Substitutions in a minibinder against a bacterial BON domain-containing protein

Target sequence: MLREDFFIQSNVRRILVRSHIDYSELTFGTVRGVVYLQGRLKILGAYSHGASIEDEELGARTLRSLELKIRGIPGVVDIKFQLVNWKKEKGQWTPTEKKE

Starting binder sequence: SQQDKNIAAAFAAANKIFAKVDAAPGDDDLDFDDIEDDAQDLASALAKVKDAPDELYSAVFKLLDKLLKKATNPEFTEKFEAMDDKIVKTFKSQ

Folding the sequences together gives this model.
């Protein structure tokens, strides 16, 4: 692991811990300044029985906020989202799974 | 050499924490106060290593990411942030 990638990782970790998300099924890594987020990104307090449009909007806002914060880390070249429960199409975040 | 001994001590401190995390079958079985004490020892060992090898950065990164996944409530996340900050600052001071 490059030394710079380690410090990018430390900033990503700090952002995640403060983002009010369930990161228990989320994996992240940095390779030469490219940040990868993989797995499931769950929004705390948003996913309930009978999930609503408000929960989807909260999740999309959270993902956009994460994207902006991570891009702001010195040395970050790009972000690759490889989530199983969210997809980004035409700049919009939508869930791929409504209920598990 | 002393550098080799310092590197070995840092790996040993990290592996002690790994062993405790791996031995805890559930999230509630992990004693974060005990882990905090071990993280302090790890930070002290890291402070003695000059020009840490890439393998040590990788081991510490893996450890911190594993601990993040165990920090599932506000009390644990606060303790994790303190441990993470101390370890990262120690590397930055190199």
């Amino acid at each position: 692991m490059l030394r710079e990638d380690f410090f990018i990782q430390s900033n990503v970790r700090r952002i995640l811990v403060r983002s009010h998300i369930d990161y228990s099924e989320l994996t992240f890594g940095t390779v030469r300044g490219v940040v990868y987020l993989q797995g499931r990104l769950k929004i705390l307090g948003a996913y309930s029985h009978g999930a609503s449009i408000e929960d989807e909007e909260l999740g999309a806002r959270t993902l956009r906020s994460l994207e902006l914060k991570i891009r702001g880390i010195p040395g970050v070249v790009d972000i690759k989202f490889q989530l199983v429960n969210w997809k980004k199409e035409k700049g919009q975040w939508t869930p791929t799974e409504k209920k598990e | 050499s002393q550098q080799d001994k310092n590197i070995a001590a840092a790996f040993a401190a990290a592996n002690k924490i790994f062993a405790k995390v791996d031995a805890a079958p559930g999230d509630d079985d992990l004693d974060f106060d005990d882990i905090e004490d071990d993280a302090q020892d790890l930070a002290s060992a890291l402070a003695k290593v000059k020009d840490a090898p890439d393998e040590l950065y990788s081991a510490v990164f893996k450890l911190l990411d594993k601990l993040l996944k165990k920090a599932t409530n506000p009390e644990f996340t606060e303790k994790f942030e303190a441990m993470d900050d101390k370890i990262v600052k120690t590397f930055k001071s190199q």

All structures and binding effects described here were predicted by computation, not measured in a laboratory.

1. The first mutant combined p.Tyr57Asp, p.Leu64Glu, p.Asp65Tyr and p.Lys69Leu in binder helix 3. Tyr57 had touched the target's Arg3 and Phe6, Leu64 its Arg13, Asp65 marginally its Phe28, and Lys69 its Leu26 backbone and Thr27. The predicted loss was large. No reliable pose emerged, and no single substitution could be blamed. The starting design remained the baseline.

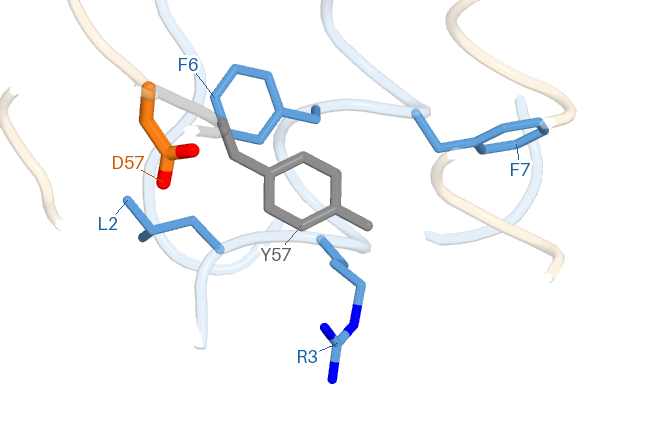
Substitution p.Tyr57Asp with target Leu2, Arg3, Phe6 and Phe7; close-ups show the old side chain gray, the new one orange and target residues blue. These views use one predicted model apiece and draw its polar contacts as dashes; the text follows the consensus of the predictions, so the two can differ.

2. In helix 4, p.Glu81Leu replaced a glutamate that lay against the target's Val17 and formed a salt bridge with its Arg18. Computed binding went down. Leucine packed against target Arg14 and Val17, but in this background that apparently did not repay the lost charge pair.

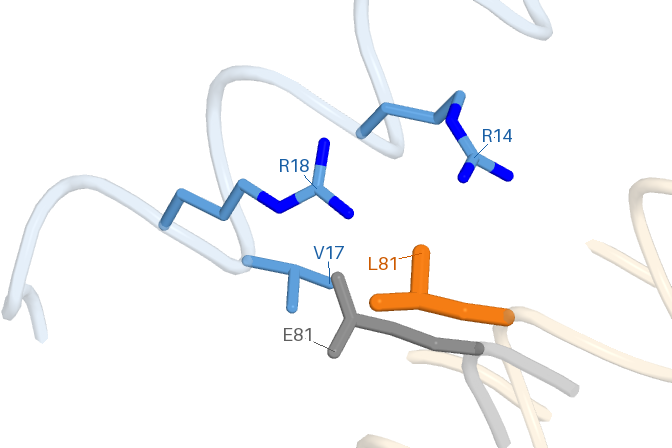
Substitution p.Glu81Leu with target Arg14, Val17 and Arg18.

3. Next came p.Phe61Leu, p.Phe80Leu, p.Glu81Gln and p.Asp84Val together. Phe61 had covered target Met1, Phe6 and Gln9, and Phe80 target Arg13 and Val17; Glu81 and Asp84 had paired with target Arg18 and Arg13, respectively. The modelled interface deteriorated severely, leaving no dependable pose. Removing two salt bridges may have contributed, though the effects could not be separated.

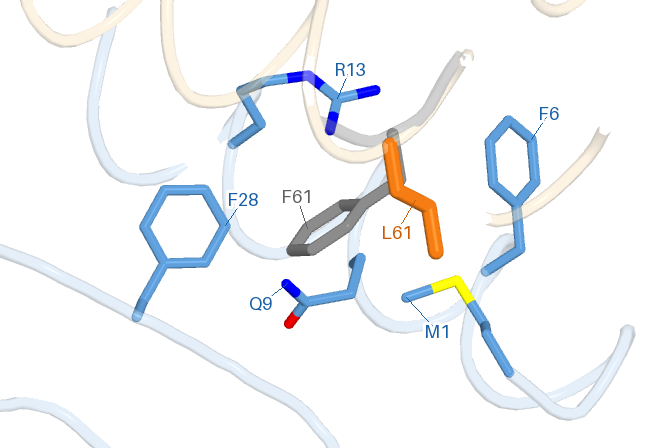
Substitution p.Phe61Leu, overlaid on the earlier design's pose, with target Met1, Phe6, Gln9, Arg13 and Phe28.

4. The substitution p.Val88Ile enlarged a helix 4 residue seated against the target's Phe6, Phe7 and Ser10. This mutant was predicted to bind far worse. Isoleucine no longer touched Phe6, and despite new polar contacts, helix 3 lost contacts with target Met1 and Phe6. The extra carbon may have shifted a tight fit.

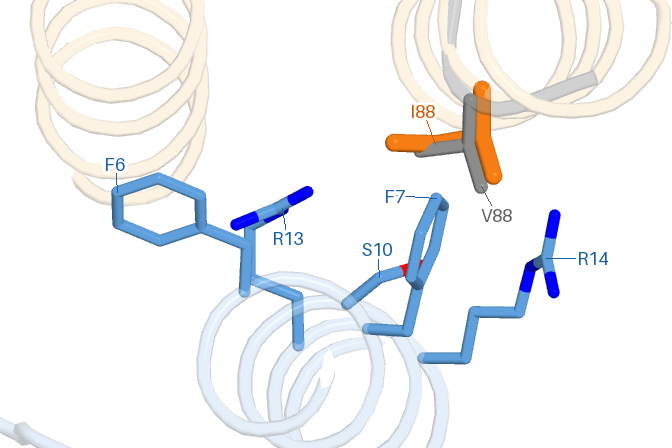
Substitution p.Val88Ile with target Phe6, Phe7, Ser10, Arg13 and Arg14.

5. With p.Asp84Asn, the aspartate paired with the target's Arg13 became a neutral amide. The result was a large predicted loss. Asparagine hydrogen-bonded to Arg13 and the target's Ser10 backbone, but could not form a salt bridge. Since its shape resembles aspartate's, the negative charge was probably what mattered.

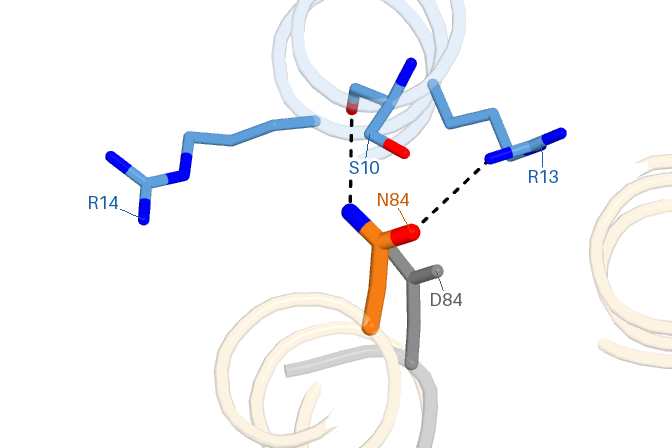
Substitution p.Asp84Asn with target Ser10, Arg13 and Arg14.

6. The substitution p.Tyr57His changed the tyrosine that hydrogen-bonded to target Arg3 and lay across Arg3 and Phe6. By the model, the mutant was far less likely to bind. No trustworthy pose was available to explain why. The baseline was still the starting design.

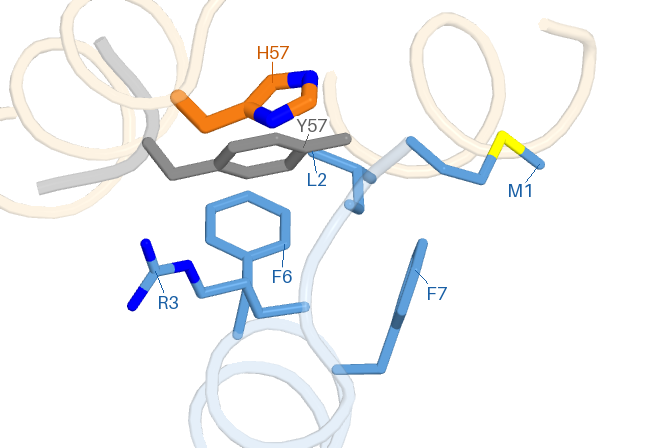
Substitution p.Tyr57His with target Met1, Leu2, Arg3, Phe6 and Phe7.

7. Late in helix 4, p.Phe91Leu shrank a side chain resting on the target's Phe6 and Phe7. Computed binding rose sharply, and the mutant became the baseline. Leucine kept both contacts, the backbone at binder positions 91 and 92 hydrogen-bonded to target Arg3, and binder Asp54 gained a backbone hydrogen bond with target Met1. The smaller residue probably let the target's N-terminal end settle closer.

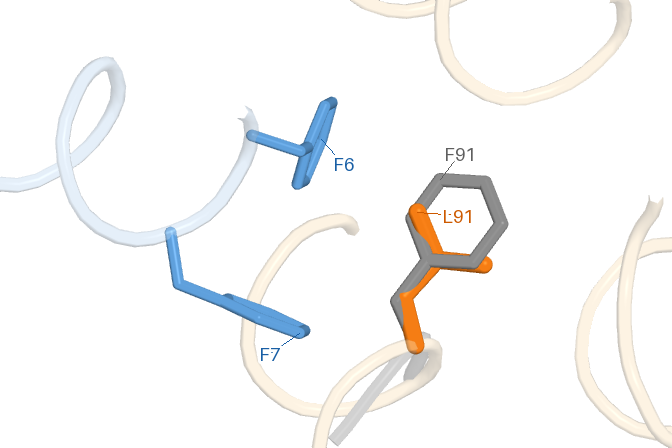
Substitution p.Phe91Leu with target Phe6 and Phe7.

8. The substitution p.Phe61Asp put a charge where a ring had met target Met1, Phe6 and Gln9. The modelled interface improved, and this too was carried forward. Aspartate still touched all three, adding a hydrogen bond to Gln9 and a salt bridge to target Arg13. A second acid able to reach that arginine was the likely benefit.

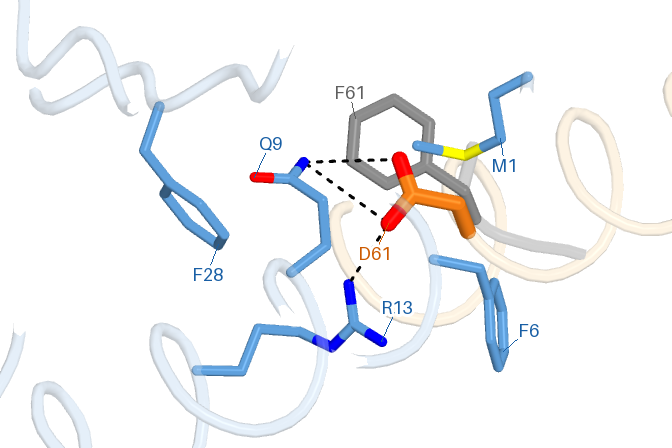
Substitution p.Phe61Asp with target Met1, Phe6, Gln9, Arg13 and Phe28.

9. In p.Tyr57Ala, the side chain contacting target Arg3 and Phe6 was cut to a methyl group. This gave a predicted loss, and the baseline stood. Alanine only grazed target Met1 and Phe6, and leaving Arg3 without this partner probably accounted for the cost.

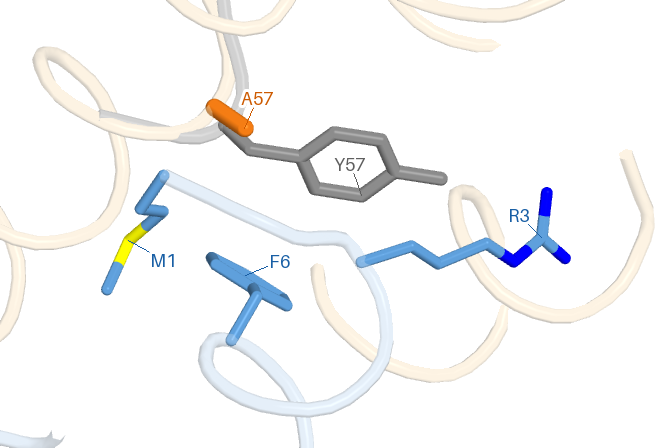
Substitution p.Tyr57Ala with target Met1, Arg3 and Phe6.

10. In helix 3, p.Asp54Asn neutralized a residue that touched target Met1 and shared a backbone hydrogen bond with it. Computed binding hardly moved, so the baseline was kept. Asparagine preserved both contacts and also touched target Leu2. A bond between backbones would be expected to depend little on side-chain charge.

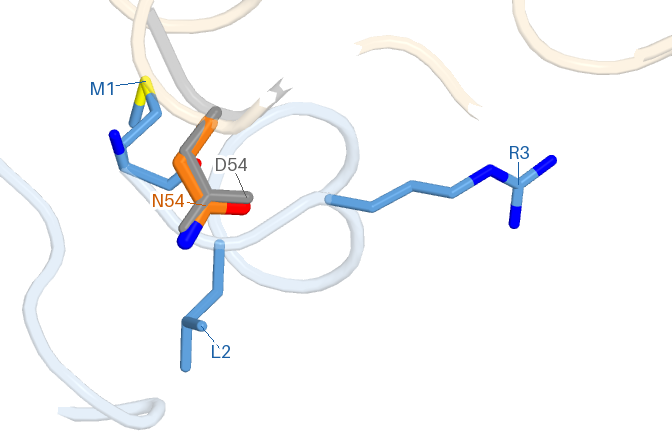
Substitution p.Asp54Asn with target Met1, Leu2 and Arg3.

11. This mutant joined p.Asp65Thr, p.Leu68Met, p.Glu81Leu and p.Asp84Glu. In the baseline, Asp65 and Asp84 both paired with target Arg13, Leu68 touched target Arg13, Tyr23 and Phe28, and Glu81 met target Val17 and Arg18. It was predicted to bind better and became the baseline. Thr65 hydrogen-bonded to Arg13 and touched Phe28, while flexible Met68 additionally reached target Leu16 and Val17. Leu81 lay on target Arg14 and Val17, and Glu84 kept the salt bridge while hydrogen-bonding to target Ser10. Broader nonpolar packing may have helped, but no substitution could be credited individually, and p.Glu81Leu alone had earlier been unfavorable.

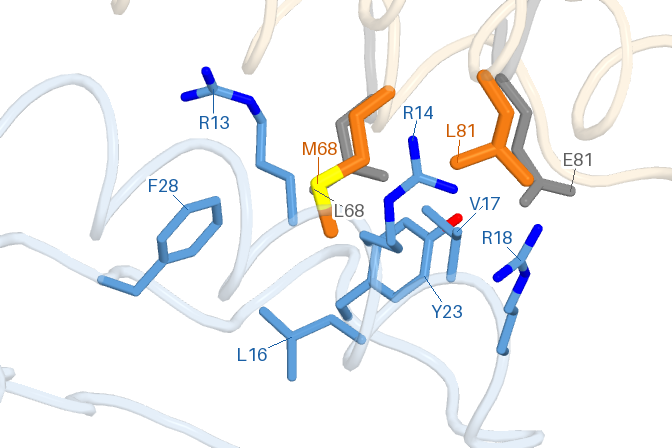
Substitutions p.Leu68Met and p.Glu81Leu with target Arg13, Arg14, Leu16, Val17, Arg18, Tyr23 and Phe28.

12. The substitution p.Leu91Thr placed a smaller, polar residue where leucine met target Phe6 and Phe7. There was no clear predicted gain or loss, and leucine stayed. Threonine retained both contacts and the backbone hydrogen bond to target Arg3, suggesting that being less bulky than phenylalanine mattered most.

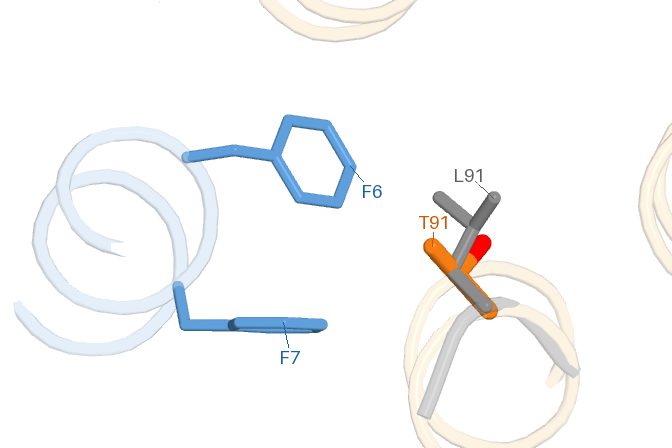
Substitution p.Leu91Thr with target Phe6 and Phe7.

13. With p.Asp61Tyr, a ring replaced the acid that touched target Met1, Phe6 and Gln9 and paired with target Arg13. Computed binding fell. Tyrosine maintained the packing but lost the salt bridge, and binder Glu84 lost its hydrogen bond to target Ser10. As in mutant 8, charge seemed more useful here than aromatic surface.

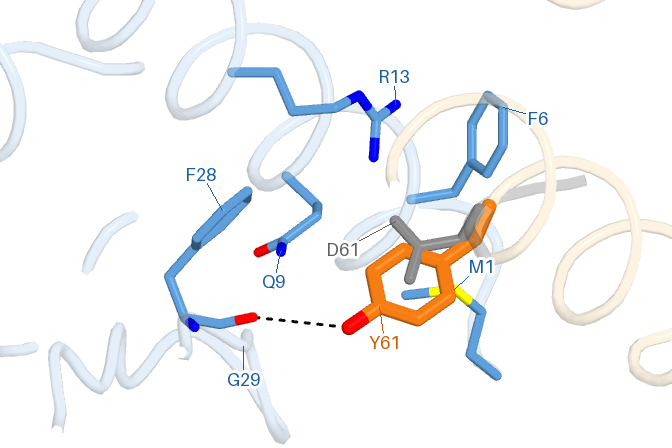
Substitution p.Asp61Tyr with target Met1, Phe6, Gln9, Arg13, Phe28 and Gly29.

14. In helix 3, p.Val60Leu lengthened a side chain touching the target's Phe6. The mutant was predicted to bind about as well as the baseline and was not adopted. Leucine made the same contact, so this position apparently had room to spare.

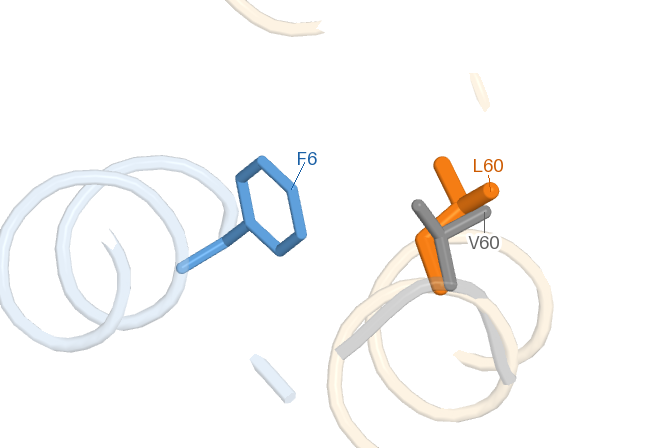
Substitution p.Val60Leu with target Phe6.

15. Another mutant carried p.Asp28Pro, p.Asp54Gln, p.Phe80Ala and p.Ser93Gln. Binder Asp28, in a loop, and Ser93, in helix 4, had no lasting target contacts; Asp54 met target Met1, and Phe80 target Arg13 and Val17. Computed binding stayed level, and none was retained. Gln54 kept the backbone hydrogen bond, Ala80 lost contact, and binder Glu78 paired with target Arg18. Either Phe80 was dispensable or other changes offset its removal.

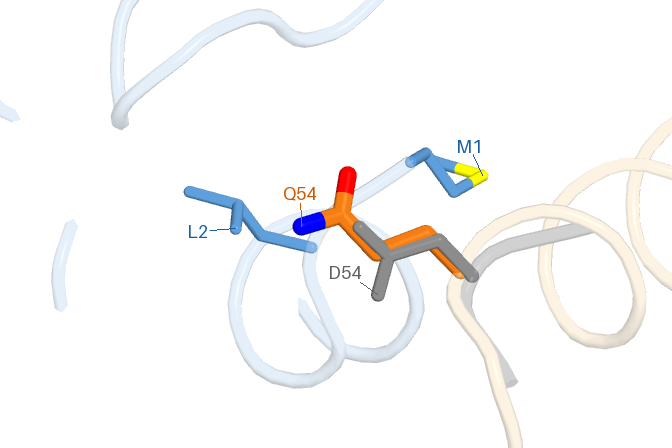
Substitution p.Asp54Gln with target Met1 and Leu2.

16. The substitution p.Thr90Val altered a helix 4 residue with no persistent target contact. The modelled interface was essentially unchanged, as was the baseline. Valine also stayed clear of the target, which probably explained the indifference.

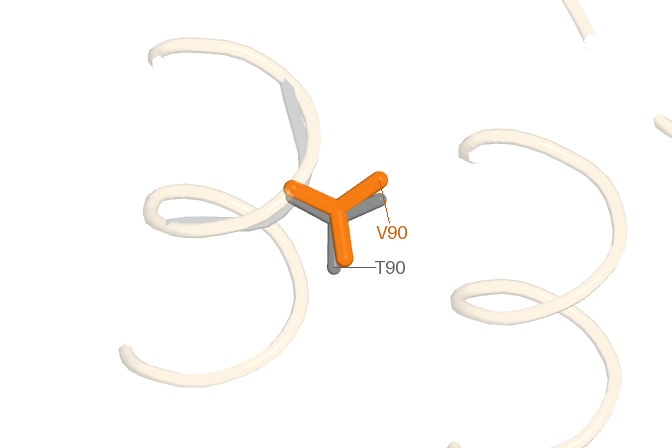
Substitution p.Thr90Val, with no target residue near enough to draw.

17. This time p.Tyr57Asp was made alone, replacing the tyrosine on target Arg3 and Phe6. By the model, the mutant was about as likely to bind, and tyrosine stayed. Aspartate gave up Phe6 but formed a salt bridge with Arg3, which plausibly compensated as alanine could not. The loss in mutant 1 therefore presumably involved its other substitutions or its earlier background.

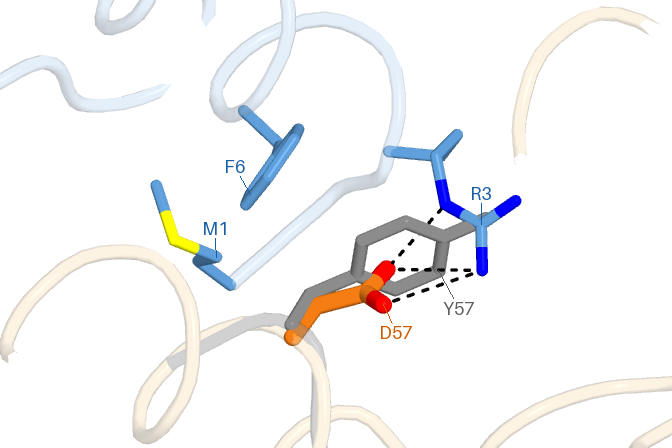
Substitution p.Tyr57Asp with target Met1, Arg3 and Phe6.

18. With p.Met68Tyr, a ring replaced the methionine spanning target Arg13, Leu16, Val17, Tyr23 and Phe28. Predicted binding was much the same, and methionine was kept. Tyrosine reached the same residues and its backbone hydrogen-bonded to Tyr23, but binder Lys69 lost its bond to the target's Leu26 backbone. Gains and losses may have cancelled.

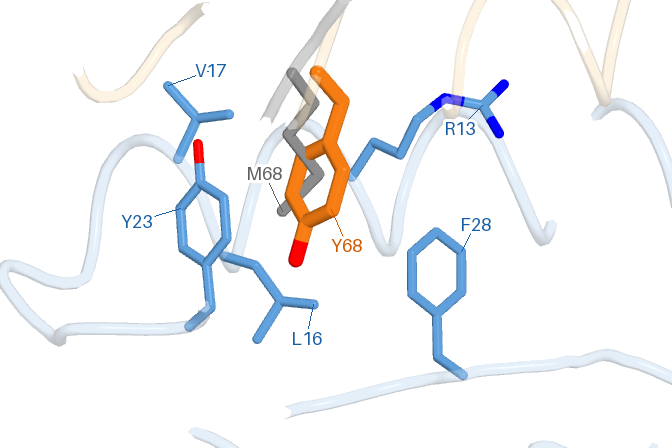
Substitution p.Met68Tyr with target Arg13, Leu16, Val17, Tyr23 and Phe28.

19. The substitution p.Leu81Gln made the residue against target Arg14 and Val17 polar. No appreciable change in binding was predicted, so the baseline held. Glutamine touched only Val17, suggesting that leucine's extra packing had contributed little.

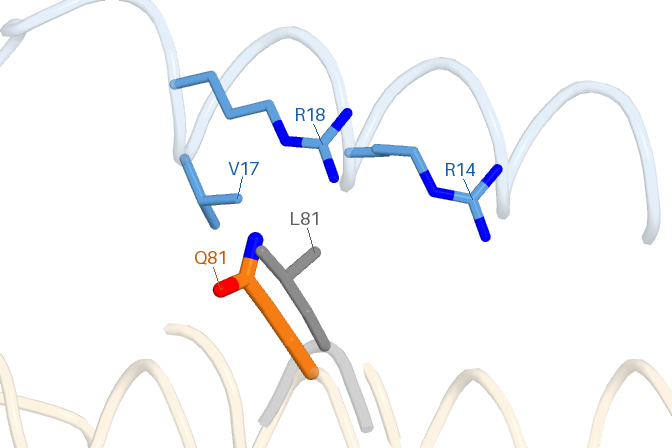
Substitution p.Leu81Gln with target Arg14, Val17 and Arg18.

The best design was mutant 11, which carried p.Phe61Asp, p.Asp65Thr, p.Leu68Met, p.Glu81Leu, p.Asp84Glu and p.Phe91Leu. It had a confidently modelled interface and was predicted to bind far better than the starting design.

Final binder sequence: SQQDKNIAAAFAAANKIFAKVDAAPGDDDLDFDDIEDDAQDLASALAKVKDAPDELYSAVDKLLTKLMKKATNPEFTEKFLAMEDKIVKTLKSQ

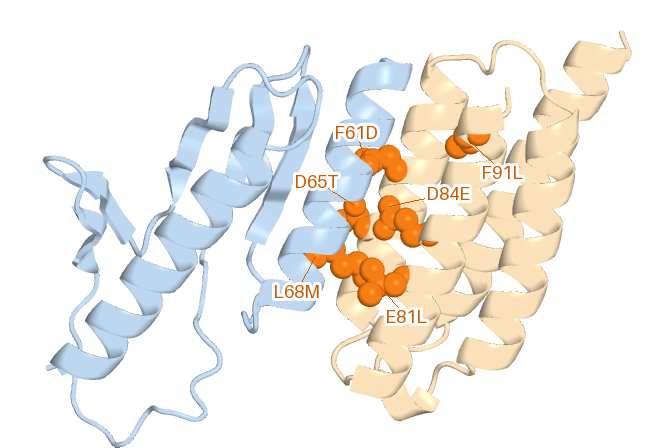
The final complex, with the target pale blue, the binder pale orange and side chains differing from the start as orange spheres.

Overall, the predictions favored binder helices 3 and 4 presenting acids to the target's Arg13 and modestly sized side chains to its Phe6 and Phe7. The preferred acids were aspartate at binder position 61 and aspartate or glutamate at 84. Against the two phenylalanines, valine suited position 88 and leucine or threonine suited 91. Position 57 did best with a partner for target Arg3, either tyrosine or aspartate, while methionine or tyrosine at 68 covered the patch around target Leu16, Val17, Tyr23 and Phe28. Positions 54, 60 and 90 tolerated the changes tried, and the effect at 81 appeared to depend on background. The predictions argued against aromatic rings at 61, phenylalanine at 91, isoleucine at 88, histidine or alanine at 57, and loss of the charge at 84.